Interviewer: The target is a HEPN domain-containing protein from Devosia: MTDLPHLGPKAIDAYNRFAKELAAFNYALRFAKPSGPVDSHTLFTLNGLIMVARRLFRRHPDLPRFFPVDTQGPMTQADLVITVARLTAASLHFEDRYAHLKMGAPRPKR

The starting design is a 91-residue minibinder: MPRKRSFSELMRRFLYRLIDYIESGGPSTEKLEKIAELMAKLMNLVFERRRNGDKDTEINEKIKEILNEIKEVTKDDEEIKEDLKELKKQL

This is the structural model for those sequences.
Amino acid sequence: MTDLPHLGPKAIDAYNRFAKELAAFNYALRFAKPSGPVDSHTLFTLNGLIMVARRLFRRHPDLPRFFPVDTQGPMTQADLVITVARLTAASLHFEDRYAHLKMGAPRPKR
Amino acid sequence: MPRKRSFSELMRRFLYRLIDYIESGGPSTEKLEKIAELMAKLMNLVFERRRNGDKDTEINEKIKEILNEIKEVTKDDEEIKEDLKELKKQL
Repeated sequence: MTDLPHLGPKAIDAYNRFAKELAAFNYALRFAKPSGPVDSHTLFTLNGLIMVARRLFRRHPDLPRFFPVDTQGPMTQADLVITVARLTAASLHFEDRYAHLKMGAPRPKR
Repeated sequence: MPRKRSFSELMRRFLYRLIDYIESGGPSTEKLEKIAELMAKLMNLVFERRRNGDKDTEINEKIKEILNEIKEVTKDDEEIKEDLKELKKQL
């Protein structure tokens, strides 16, 4: 049984920015059609989220692994949603680990 | 004494299960596209729930509606069925 890595103030701030950006990206997805290619601007934004997630979750090997997306490569809207769902699940998982002990804010126990 | 799991924990497990279901190669293209559409709506509502608090009845009812649609599309998977049952208890 290994202890959780400590989160300093900079890591907490980085996570909070990532979570806000992911939420904004999730908001935009509800307007996407389920077919057709994803444009390069969207792939660039997704790749940015992925790169931040890779840094944030590096010390958490049981979270999903993420790889850079080829911003010139093909991706369907369904593949995009699946990728964002992995990011969302990883975010929820990360918050479960740190919700009550290590993020510098008290959390109610439930 | 009943064991409590957070909505976040249950939602995370459910999302992983849906991803596994999609990647198994069993669902038809039409089913996959419907699931992706429903997942996008669900993820948006989950973030709204976090911003507005877990007591917002309107948001919780919208989430229930989406979960019911997912249940119908994935009705042949018992693990997803059980996950949905647990999630609905938190709403």

How does it sit?

Designer: Two helices lie against a mostly helical site. On the first, binder I19 rests against target I82, A85 and R86, while binder R12 and E23 form salt bridges with target D96 and R86, respectively. On the second, binder M43 and F47 provide packing, and R50 pairs with target E95. All structures and outcomes here are computed, with nothing measured in a lab.

Interviewer: Does N44D+R51E make this binder stickier?

Designer: Yes, it's predicted to be stickier, and becomes the running best. Binder D44 keeps the asparagine's packing against target Y27 and R30, and its negative charge adds a salt bridge to R30. Binder E51 only grazes the target around P106. The bridge is a plausible cause, though this candidate doesn't separate the swaps.

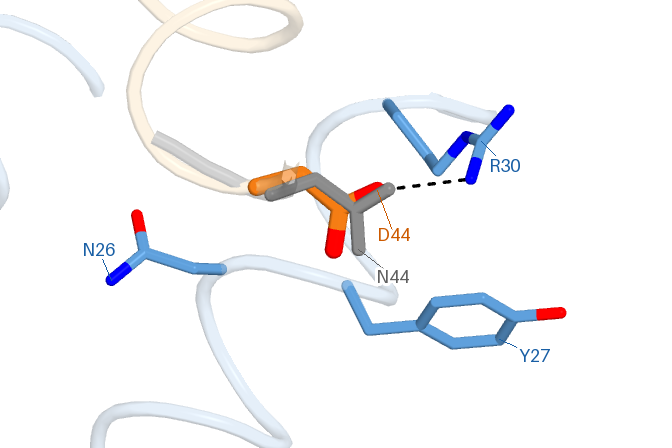
N44D beside target N26, Y27 and R30, with the old side chain gray, the new one orange and target residues blue. Each close-up shows one of several predicted models, with close polar atoms joined by dashes; the text counts only contacts that most of the models share.

Interviewer: Any binding penalty from I19M?

Designer: Yes, a predicted penalty. Methionine touches the same target residues, I82, A85 and R86, so the contacts don't explain it. Perhaps the stiffer, branched isoleucine fits better.

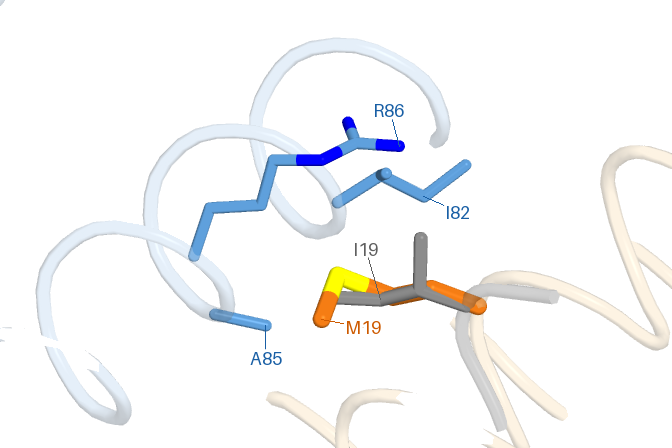
I19M beside target I82, A85 and R86.

Interviewer: Suppose someone swaps in N52M. Is that an upgrade?

Designer: No, more of a wash in the prediction. Neither side chain at this second-helix position holds a target contact, and the binder keeps N52.

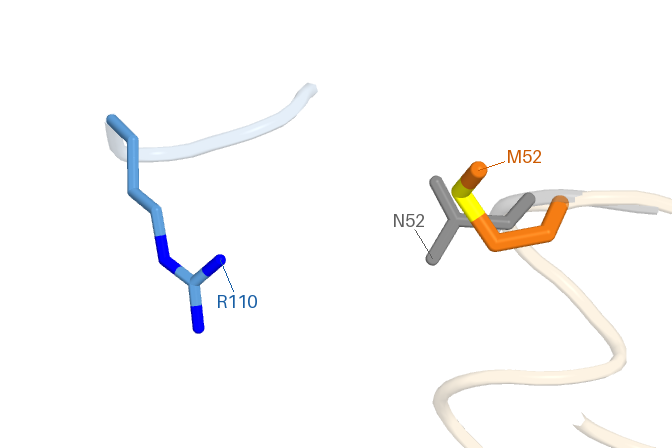
N52M with target R110.

Interviewer: Would I19Y+R50Y+G53Q bind less well than the running best?

Designer: Yes, it's predicted to bind far less well. Binder Y50 trades the salt bridge to target E95 for contact with target K102 and the M103 backbone. The bulky binder Y19 loses target A85, and nearby binder E23 loses its bridge to target R86. Binder Q53, in a loop, makes no lasting contact. Losing both bridges may matter, but no swap is isolated.

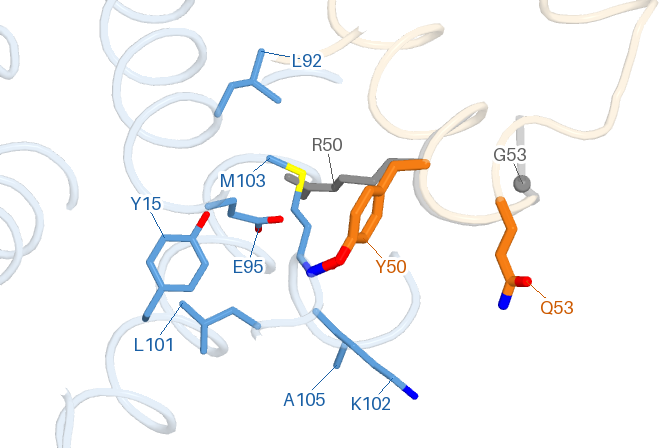
R50Y and G53Q, with target residues including E95, K102 and M103.

Interviewer: Does E33I+E51L+G53D undermine what the running best does well?

Designer: Yes, it undermines predicted binding. Binder I33 settles against target P34, and binder L51 against target P106 and R107, where the glutamates only brushed the surface. Binder D53 stays clear. The contacts don't explain the decline, but added hydrophobic packing evidently guarantees nothing.

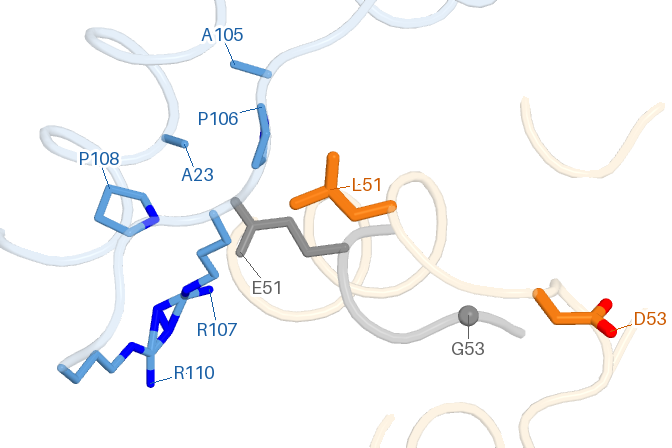
E51L and G53D, with target residues including P106 and R107.

Interviewer: Is binding preserved with M43S?

Designer: No, predicted binding is reduced. Binder M43 reaches from the second helix to target N26, V84, A85 and T88. Small, polar serine only skims N26 and A85, probably leaving a gap that new contacts elsewhere don't offset.

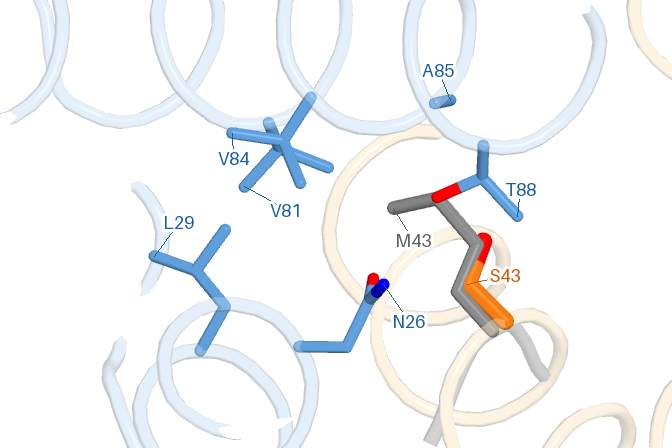
M43S among target residues including N26, V84, A85 and T88.

Interviewer: Does S6H make the binder stickier?

Designer: No, it's modelled as about equally sticky, so S6 stays. This binder loop residue only grazes target D96, and histidine gives up that faint touch at no apparent cost.

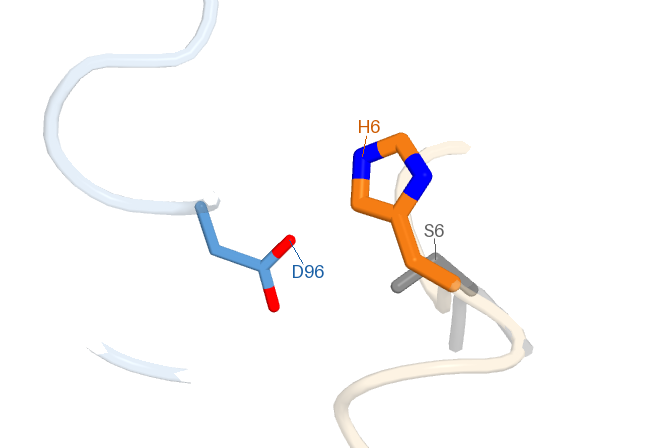
S6H near target D96.

Interviewer: Any penalty from R50K?

Designer: None; it's a predicted bonus, and joins the running best. Both side chains form a salt bridge with target E95, so the contacts leave the gain unexplained. Lysine's smaller charged tip may simply fit more easily.

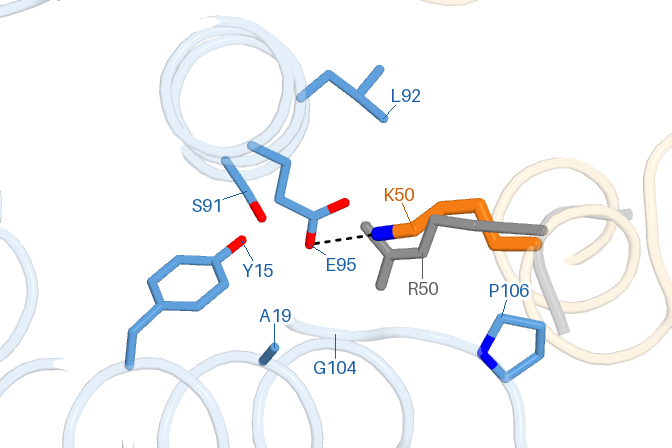
R50K with target residues including L92, E95 and G104.

Interviewer: Would D44K+G53M be an upgrade?

Designer: No, a large predicted downgrade. Binder K44 still lies against target Y27 and R30, but now puts a positive charge beside that arginine in place of a salt bridge. Binder M53 stays off the target, so repulsion is the likelier cause, though the swaps come together.

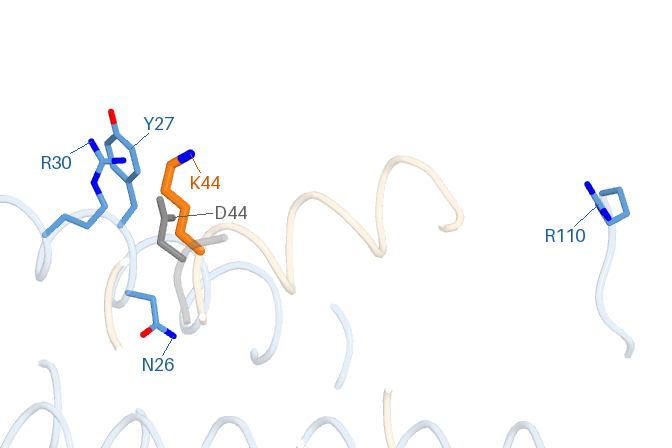
D44K with target residues including Y27 and R30.

Interviewer: Would M1S+L10A bind less well than the running best?

Designer: No, it's expected to bind better, and both swaps carry forward. Binder position 1 starts the chain and position 10 is in the first helix. Neither holds a target contact before or after, so the interface offers no explanation.

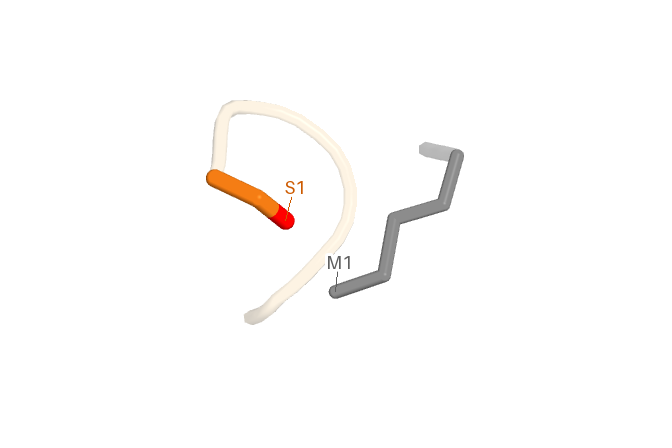
M1S, with the old binder laid onto the new pose and no target residue close enough to draw.

Interviewer: Does Y16E+M39I+K50Y undermine the running best?

Designer: Yes, predicted binding falls sharply. In the first helix, binder Y16 lies against target P64 and A89, whereas glutamate hardly reaches P64. Binder I39 keeps contact with target V81. Binder Y50 hydrogen-bonds to target E95 but cannot pair charges with it, and binder R12 loses its bridge to target D96. The blame can't be assigned to one swap.

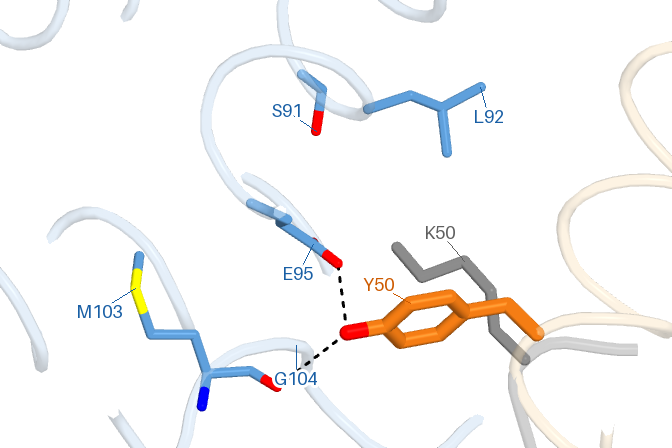
K50Y with target residues including E95 and M103.

Interviewer: Is binding preserved with Y16D alone?

Designer: No, it's computed to be reduced. The short aspartate loses target P64 and scarcely meets target A89. Binder S8 and R12 also lose their bonds to target D96, so the cost may spread along the helix.

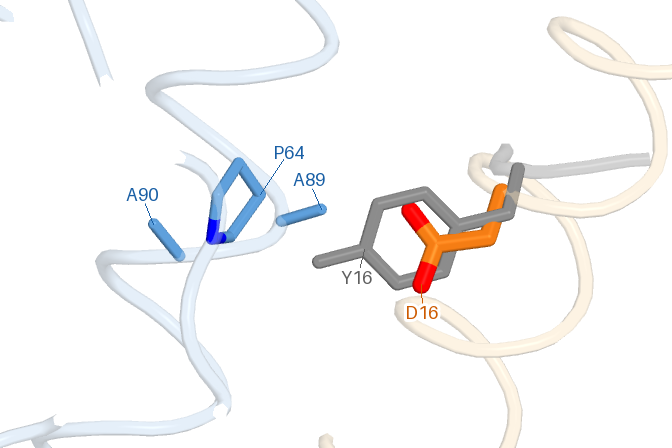
Y16D beside target P64, A89 and A90.

Interviewer: Does R12N+K50T make it stickier?

Designer: No, far less sticky, by prediction. Binder N12 still touches target A89 and H93 but loses target L92 and the bridge to D96. Binder T50, short and neutral, loses target E95 altogether. Either swap could contribute, since each removes an acidic residue's partner.

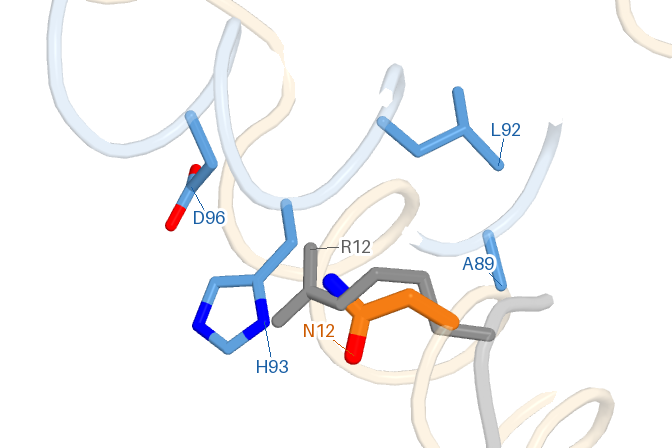
R12N beside target A89, L92, H93 and D96.

Interviewer: Any penalty from R12A+Y16E+L32K?

Designer: None; predicted binding improves, making this candidate the running best. Binder A12 gives up the bridge to target D96 but keeps packing against target A89, L92 and H93. Binder E16 this time touches target A89 and hydrogen-bonds to H93, perhaps because the smaller neighbor makes room. Binder K32 retains contact with target A78 and adds a bridge to D79. Binder S6 and E9 also gain hydrogen bonds, to target D96 and H93. The credit belongs to the combination.

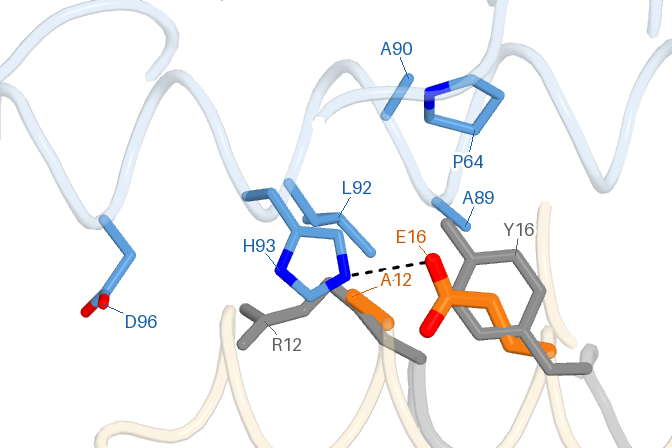
R12A and Y16E, with target residues including A89, L92, H93 and D96.

Interviewer: Suppose someone swaps in I19Q+E23M+K50H. An upgrade?

Designer: No, a large predicted downgrade, and the binder shifts position. Binder Q19 hydrogen-bonds to target T83 and R86 but loses A85. Binder M23 cannot keep the bridge to target R86, and binder H50 replaces the bridge to target E95 with a hydrogen bond. The new bonds seem a poor exchange for the lost charge pairs and nonpolar fit.

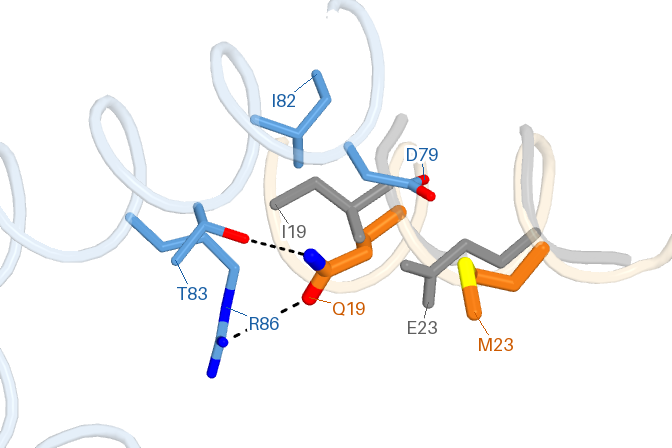
I19Q and E23M beside target D79, I82, T83 and R86, with the old binder laid onto the new pose.

Interviewer: Would E51R bind less well than the running best?

Designer: No, about as well in the prediction, so binder E51 stays. It merely brushes target P106, and arginine makes no lasting contact. Restoring the original residue changes little, which suggests N44D drove the earlier gain, although the background now differs.

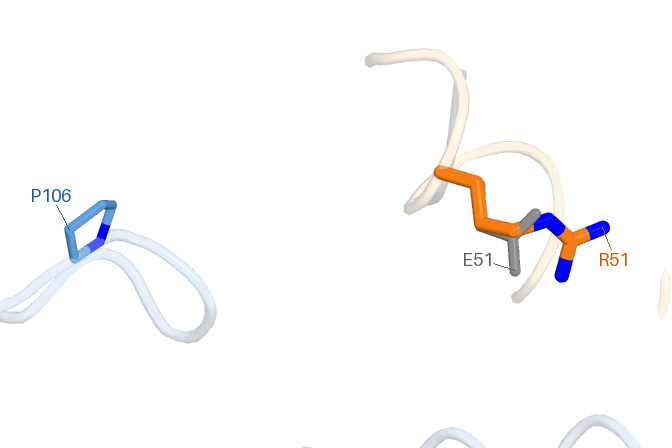
E51R near target P106.

Interviewer: Which design comes out best overall?

Designer: The one carrying M1S+L10A+R12A+Y16E+L32K+N44D+R50K+R51E. It is predicted to bind far better than the start, with a confidently modelled interface. Its sequence is: SPRKRSFSEAMARFLERLIDYIESGGPSTEKKEKIAELMAKLMDLVFERKENGDKDTEINEKIKEILNEIKEVTKDDEEIKEDLKELKKQL

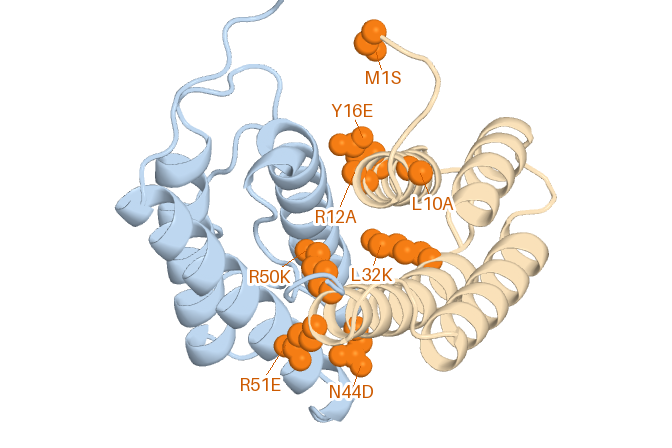
The final complex, with the target pale blue, the binder pale orange and side chains that differ from the start as orange spheres.

Interviewer: What does this target want from a binder?

Designer: The predictions favor a nonpolar center with matched charges around it. In the center, that means isoleucine at binder position 19 and methionine at 43, facing the target helix around A85. Binder L15 and F47 pack alongside, though neither is varied. Around them, the favored design sets binder D44 against target R30, binder K50 against target E95, binder E23 against target R86, and binder K32 against target D79. Support for the last two comes only from combined swaps, and binder A12 and E16 are favored as a package with K32.

The predictions argue against a positive charge at binder position 44, serine at 43, aspartate at 16, and the replacements tried at 19. Every candidate lacking lysine or arginine at 50 fares far worse, though each carries other swaps too. Extra contacts alone are a poor guide, so check which packing and charge pairs a swap gives up to make them.